# Shaping a nanobody against an Acinetobacter DUF7674 protein

Our starting design is a 118-residue nanobody, modelled with all three CDR loops against a largely helical surface of its target, a DUF7674 domain-containing protein from an unclassified Acinetobacter.

Here is the target: MINQEIFFDKLFDLVPKLRLFYENEKMEWLPDNPPVTFLMSNLAREILKERFDIDIFSKLFIIIEDGVNSEKIGDAVATGFLESLYFNSNNLEKKMFLSLMGVNSKTYIISLCEFHGISL

And here is the starting nanobody: QVQLVETGGGLVQPGGSLKLSCAASGSEISKYFMGWYRQAPGKQRELVATMSGFIPITSEDSVKGRFTISRDNAKNTVYLQMNSLKPEDTAVYYCNAKRVLRGPLNYWGQGTQVTVSS

Here is the predicted structure of the unmutated complex.
């Protein structure tokens, strides 16, 4: 089961440019720390600015599923990272993302859509 | 166990504004989908606005542009700002907290009455 540090390291190994973005975000909050959900939400939005291929997103959704399954950070990964990634994506991306999601990630997004009254 | 307490309801004239508060205890609201629902006499409870996670905020078409949901995680409180109120907005407004990760949990407040009348 992964913690916050391992989740971010896996993410940065997959998408290296995110490390600089993450460090800059933390610097802007000094001497305080940004909420982890805020960091995750902003990292997800940064990923959407890039036109990654399906192979990168496939690996990303494995990392996301591991994060969602974590008792330590699962709520933050789901409510921050996964939700922001899905909500801010276009319809074509949403279809691809749904096909790549693990079981608990997909369950979360289906429940989110039902709760908001949004069709998949 | 989560307890939800709504406040801020009352009597207001058409065109007026109210801000409802839903204070939570027993758990952090950041873990929950938070929603506002309303039930008018003789009608089914209907969804008004929802907020999941940190972002995004969603409002229903029936209250589009008039109602805005927000949250303050530090105060463990969710809000419903209601503007340009109409008589058809008269209802009991309920706060809802729903969590899907690690099993379905669903909590409701007792409600607060909003009456829009001349």
């Amino acid at each position: 089961m992964i913690n916050q540090e391992i989740f971010f390291d896996k993410l940065f190994d997959l998408v290296p440019k995110l490390r600089l973005f993450y460090e800059n975000e933390k610097m802007e909050w000094l001497p305080d720390n940004p909420p982890v959900t805020f960091l995750m939400s902003n990292l997800a939005r940064e990923i959407l600015k890039e036109r990654f291929d399906i192979d990168i997103f496939s690996k990303l959704f494995i990392i996301i599923e591991d994060g969602v399954n974590s008792e330590k950070i699962g709520d933050a990964v789901a409510t921050g990272f996964l939700e922001s990634l899905y909500f801010n994506s276009n319809n074509l991306e949403k279809k691809m993302f749904l096909s790549l999601m693990g079981v608990n990630s997909k369950t979360y997004i289906i429940s989110l859509c039902e709760f908001h009254g949004i069709s998949l | 166990q989560v307890q939800l307490v709504e406040t801020g309801g009352g009597l207001v004239q058409p065109g007026g504004s109210l801000k409802l508060s839903c204070a939570a205890s027993g758990s952090e609201i950041s873990k929950y989908f938070m929603g506002w629902y309303r039930q008018a006499p003789g009608k089914q409870r209907e969804l008004v606005a929802t907020m999941s996670g940190f972002i995004p905020i969603t409002s229903e078409d029936s209250v589009k542009g008039r109602f805005t949901i927000s949250r303050d995680n530090a105060k463990n409180t969710v809000y419903l700002q209601m503007n340009s109120l109409k008589p058809e907005d008269t209802a009991v407004y309920y706060c809802n907290a729903k969590r899907v990760l690690r099993g379905p949990l669903n909590y409701w407040g007792q409600g607060t009455q909003v009456t829009v009348s001349s």

Numbering is sequential along each chain, with no antibody scheme. Every structure and binding outcome here is a prediction, with no experimental measurement behind it.

In CDR1, Phe33 rests on the target's Tyr108, Ser111, Leu112 and Phe115. In CDR2, Ser52 hydrogen-bonds to target Glu83 and His116. In CDR3, Arg99 forms a salt bridge with target Asp75. Each round modifies the best design so far, which we call the reference.

## Phe54Val/Ile57Arg

With Phe54Val/Ile57Arg, affinity for the target will probably increase. In CDR2, Phe54 leans on target Thr37 and Phe38, whereas the smaller valine settles against target Glu83 and hydrogen-bonds to it through the backbone. Arg57 reaches target His116 and Ile118, where isoleucine has no lasting contact, and the binder's Ile55 gains a backbone hydrogen bond to that histidine. Either substitution could be responsible, and both enter the reference.

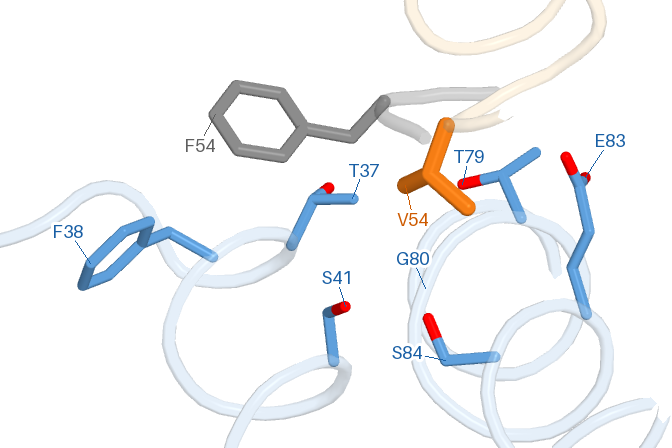
Phe54Val near target Thr37, Phe38 and Glu83, with the old side chain gray, the new one orange and target residues blue. In every panel, a dashed line is a polar contact in that particular model; some don't hold up in repeat predictions, and the text doesn't count them.

## Arg99Thr

For Arg99Thr, the predicted verdict is strongly unfavorable. Threonine, short and uncharged, cannot keep the salt bridge to target Asp75. Its CDR3 neighbors Lys98 and Val100 also let go of target Phe115 and Ser111, and new contacts elsewhere apparently do not compensate. We keep arginine.

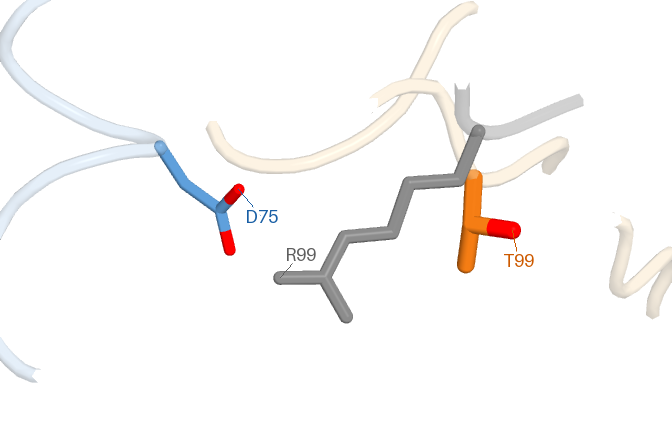
Arg99Thr beside target Asp75.

## Val54Ser/Arg57Ile

Val54Ser/Arg57Ile is predicted to be highly detrimental to binding. Serine only grazes target Glu83, losing valine's packing and backbone hydrogen bond, while isoleucine gives up target His116 and Ile118. Two CDR2 footholds go together, so we cannot divide the blame. The reference stands.

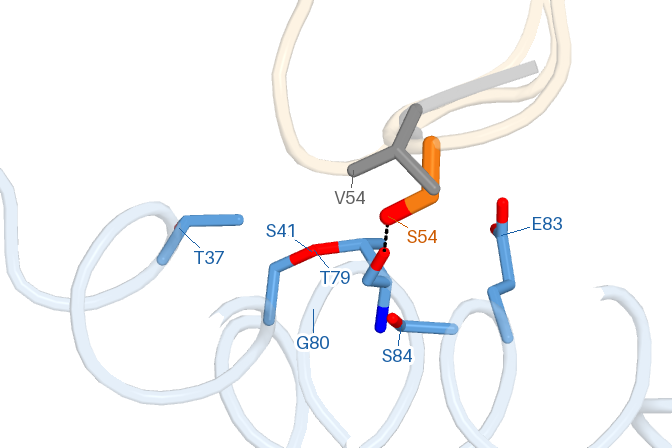
Val54Ser near target Ser41, Glu83 and Ser84.

## Gly53Asp

If we introduce Gly53Asp, we expect severe impairment of binding. This CDR2 glycine hydrogen-bonds through its backbone to target Glu83; with aspartate, the nanobody has no reliable placement. Crowding and repulsion between the two acids are both plausible causes. Glycine stays.

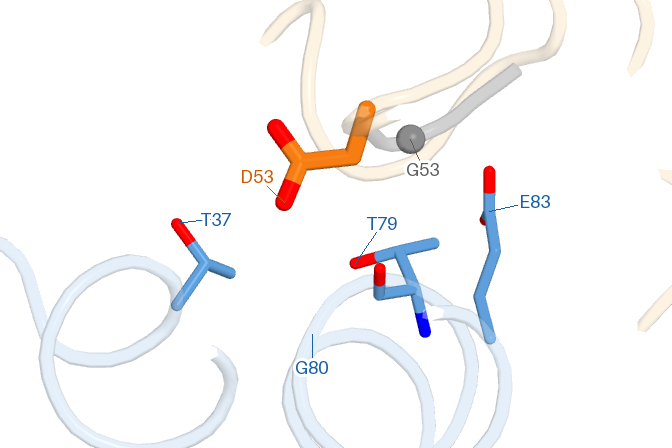
Gly53Asp near target Thr79, Gly80 and Glu83.

## Phe33Tyr/Arg102Gly

The Phe33Tyr/Arg102Gly variant is modelled to bind far more weakly than the reference. Tyrosine adds a hydroxyl at the largely hydrophobic patch around target Leu112 and Phe115. Glycine removes a CDR3 side chain that hydrogen-bonds to the target backbone from Val68 to Ser70. No dependable complex emerges to tell us which matters more, and we drop both.

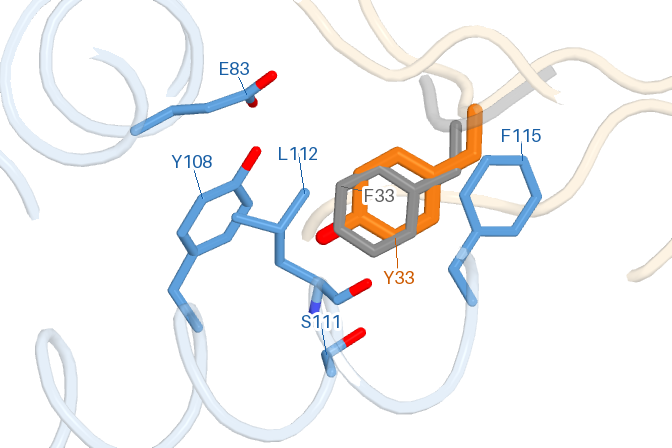
Phe33Tyr among target Tyr108, Ser111, Leu112 and Phe115.

## Gly35Glu

With Gly35Glu, affinity will probably fall sharply. Gly35, in CDR1, just brushes target Phe115, and the variant cannot be placed with confidence. There may be no room for a long, charged side chain beside that ring. We retain glycine.

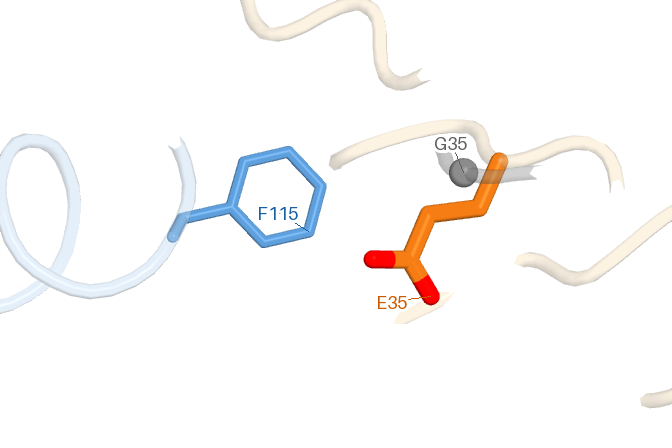
Gly35Glu beside target Phe115.

## Pro104Val

Looking at Pro104Val, the computed verdict is favorable. Neither residue makes steady contact with the target from this CDR3 position. Nearby, however, Val100 gains packing on target Tyr108, and Arg102 gains a salt bridge to target Asp75. Releasing proline's backbone constraint may let the loop settle better. Val104 joins the reference.

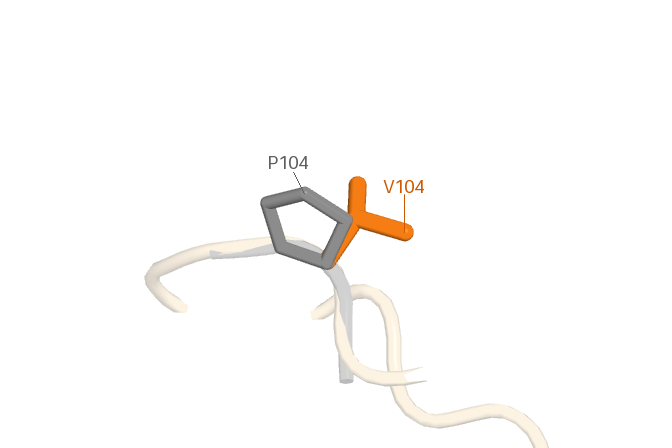
Pro104Val, with no target residue close enough to draw.

## Glu28Ser

Glu28Ser is predicted to be neutral for binding. This CDR1 position has no sustained target contact before or after, which may be why removing its charge matters so little. The reference keeps glutamate.

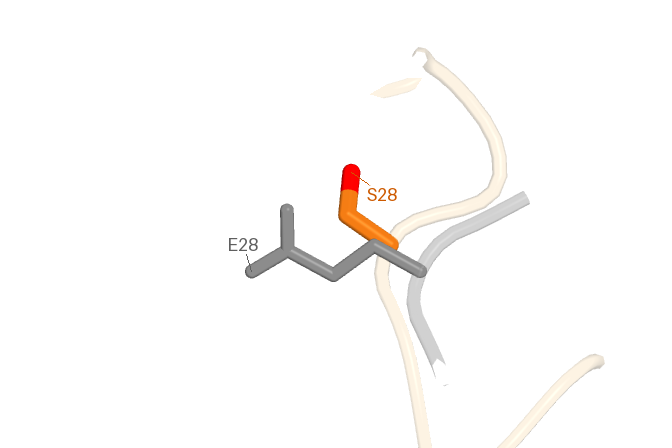
Glu28Ser, with no target residue within drawing range.

## Phe33Asp

If Phe33Asp is introduced, the forecast is a major loss of binding. A charged group replaces the ring lying on target Tyr108, Leu112 and Phe115, and the model finds no convincing pose. Burying a carboxylate there is presumably costly. Phenylalanine remains.

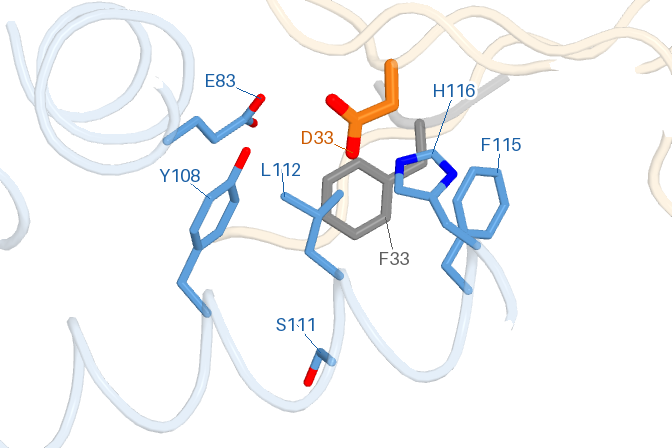
Phe33Asp facing target Tyr108, Leu112 and Phe115.

## Arg99Val

Next, Arg99Val gives much weaker predicted binding than the reference. As with threonine, the bridge to target Asp75 disappears, along with the packing of the binder's Lys98 and Val100. Neither a polar nor a greasy short side chain seems able to replace arginine, so it stays.

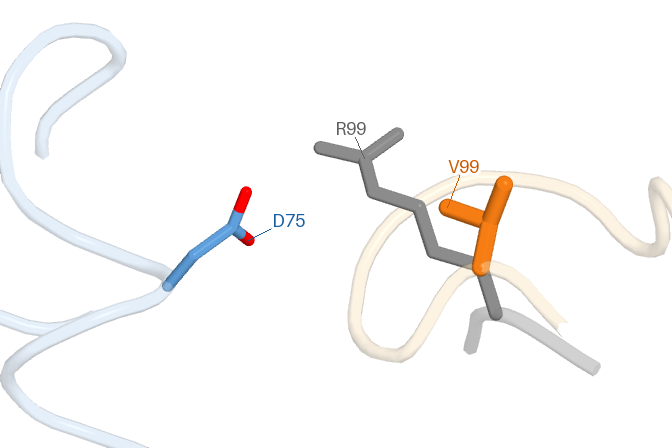
Arg99Val beside target Asp75.

## Ser52Arg/Ile55Gln

With Ser52Arg/Ile55Gln, affinity is likely to drop steeply. In CDR2, little Ser52 links target Glu83 and His116, while Ile55 lies against target Phe87 and His116. Arginine may overfill the first site, and glutamine may be too polar for the second, but without a trustworthy pose these remain guesses. Neither is kept.

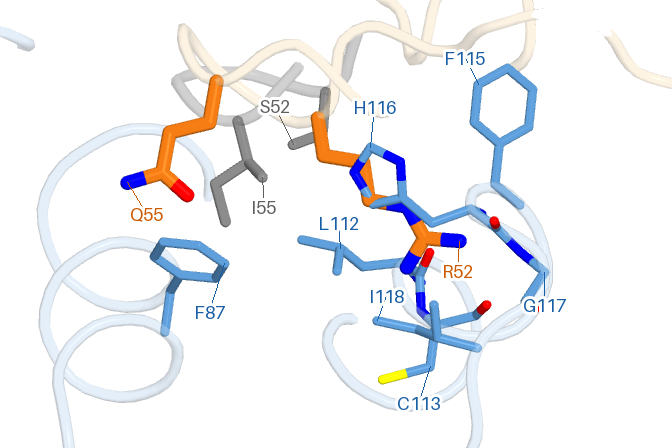
Ser52Arg/Ile55Gln laid onto the earlier design's pose, near target Phe87, Leu112 and His116.

## Pro56Ser

For Pro56Ser, the predicted verdict is favorable. Proline makes no steady contact, and serine only skims target His116. The binder's Val54 gains packing on target Ser84, while Ser52 loses target Leu112 and Ile55 loses its hydrogen bond to target His116. This mixed exchange does not clearly explain the result, though a freer CDR2 backbone might. We carry Ser56 forward.

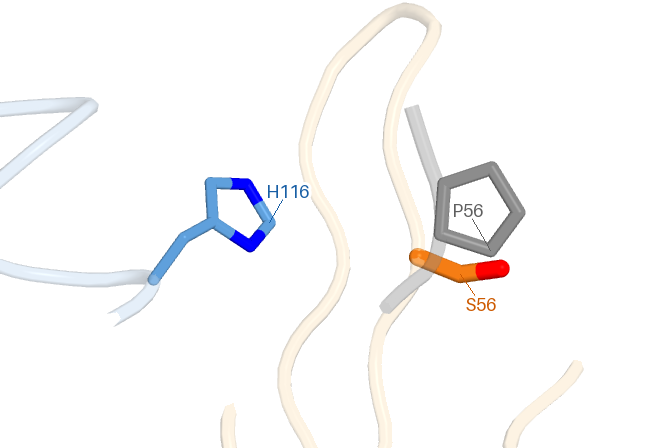
Pro56Ser beside target His116.

## Arg99Gly

Arg99Gly is predicted to be detrimental to binding. Again the bridge to target Asp75 goes, and neighboring CDR3 contacts shift. The penalty is milder than with threonine or valine, perhaps because glycine avoids their branched bulk, although the reference has changed since then. Arginine remains.

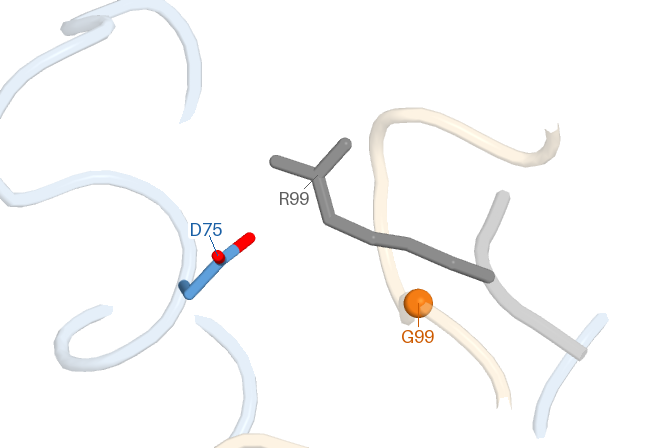
Arg99Gly beside target Asp75.

## Phe33Met

If we introduce Phe33Met, we expect essentially no change in binding. Methionine covers the same target residues: Tyr108, Ser111, Leu112 and Phe115. That suggests this site needs hydrophobic bulk, which does not have to be aromatic. With nothing gained, we keep phenylalanine.

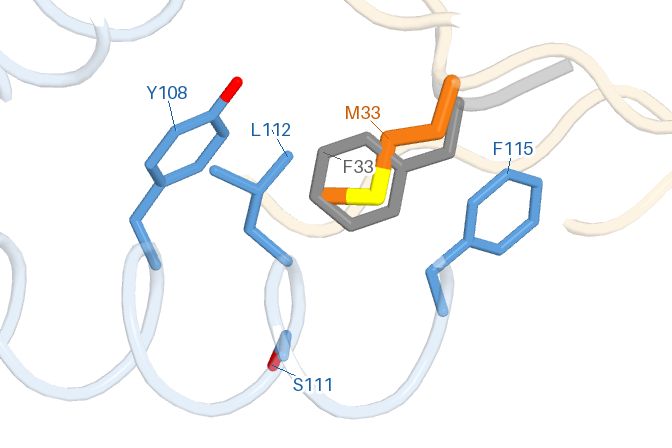
Phe33Met against target Tyr108, Ser111, Leu112 and Phe115.

## Gly53Leu/Leu101Pro

The Gly53Leu/Leu101Pro variant is computed to bind far more weakly than the reference. Leucine adds bulk where CDR2 meets target Glu83, and proline replaces CDR3's packing against target Asp75, Ala78 and Tyr108 with a backbone-constraining ring. The pose becomes uncertain. Crowding at position 53 would fit the aspartate result too, but proline could also be responsible. We discard both.

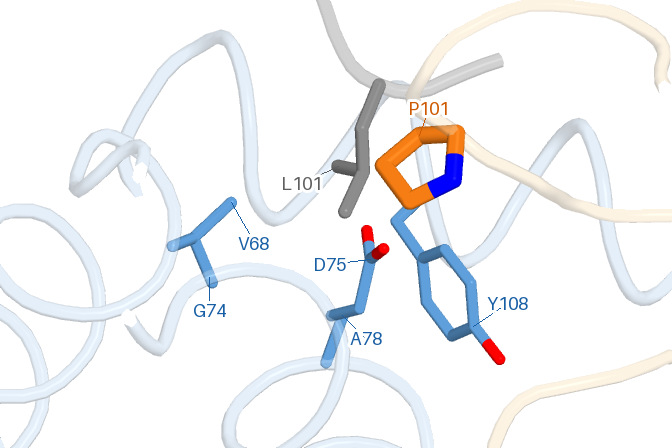
Leu101Pro near target Asp75, Ala78 and Tyr108.

## Phe33Gly/Ser56Asn

With Phe33Gly/Ser56Asn, affinity will probably decrease. Glycine leaves the hydrophobic patch almost uncovered, retaining only a faint touch on target Phe115, and asparagine loses serine's light contact with target His116. The missing ring seems the likelier cause, though this round does not isolate it. The reference is unchanged.

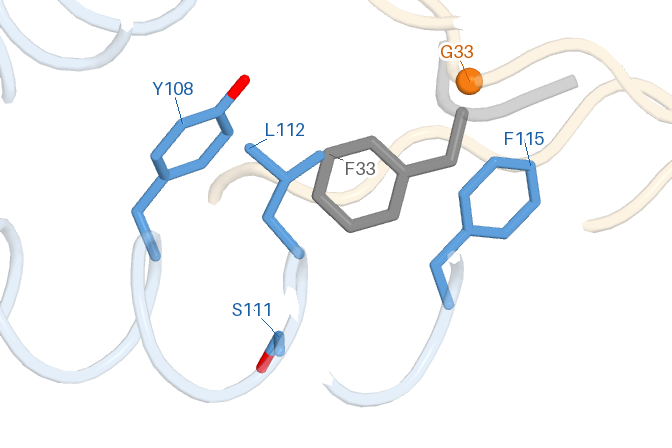
Phe33Gly opposite target Tyr108, Leu112 and Phe115.

## Val54Tyr/Leu101Ile

Looking at Val54Tyr/Leu101Ile, the predicted verdict is unfavorable. Isoleucine preserves leucine's contacts. Tyrosine reaches toward target Thr37, Phe38 and Ser41, much like the original phenylalanine, and hydrogen-bonds to the target backbone. Meanwhile, binder positions 53 and 54 both lose their backbone hydrogen bonds to target Glu83. That trade may explain the decline, though isoleucine could contribute. Neither goes forward.

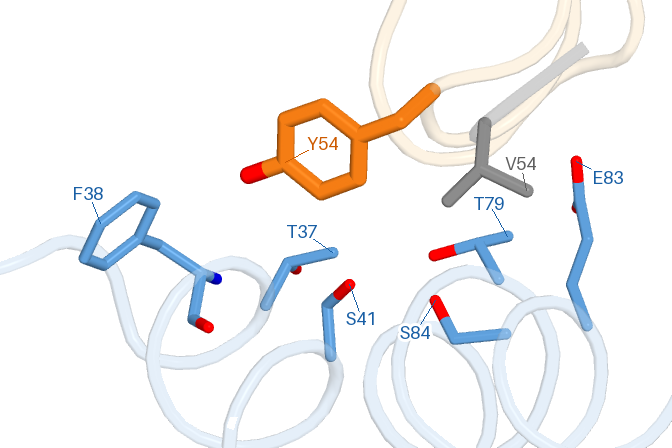
Val54Tyr near target Thr37, Phe38, Ser41 and Glu83.

## Phe54Val/Pro56Ser/Ile57Arg/Pro104Val

Our best design combines these substitutions. It has a confidently modelled interface and is predicted to bind far better than the starting nanobody.

Here is its sequence: QVQLVETGGGLVQPGGSLKLSCAASGSEISKYFMGWYRQAPGKQRELVATMSGVISRTSEDSVKGRFTISRDNAKNTVYLQMNSLKPEDTAVYYCNAKRVLRGVLNYWGQGTQVTVSS

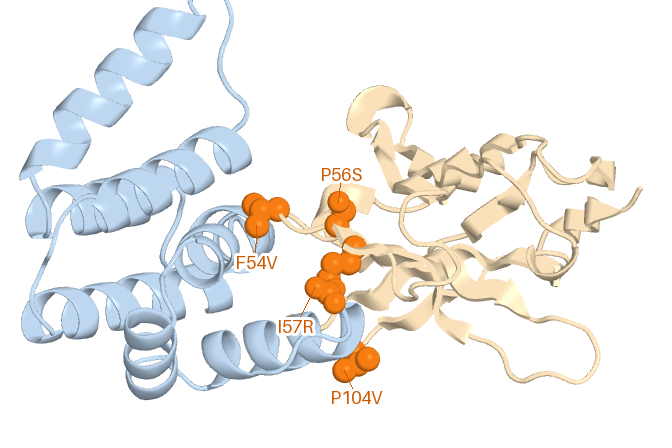
The final complex, with the target pale blue, the binder pale orange and side chains that differ from the start shown as orange spheres.

So what does this target want? The predictions favor a large hydrophobic side chain, phenylalanine or methionine, at binder position 33, covering target Tyr108, Leu112 and Phe115. They favor arginine at 99, paired with target Asp75, and glycine at 35, beside target Phe115.

In CDR2, they favor a compact stretch of Ser52, Gly53 and Val54 hydrogen-bonding to target Glu83, with Ile55 and Arg57 against target His116. Of these, only Gly53 is tested on its own. The binder's Leu101 and Arg102 extend the interface in CDR3, though their individual worth is also unresolved. At the margins, Ser56 and Val104 are preferred over proline, probably through loop shape.

The predictions argue against acidic residues at binder positions 33, 35 and 53, against short replacements for Arg99 and, more tentatively, against aromatic rings at 54 that trade target Glu83 for contacts farther away.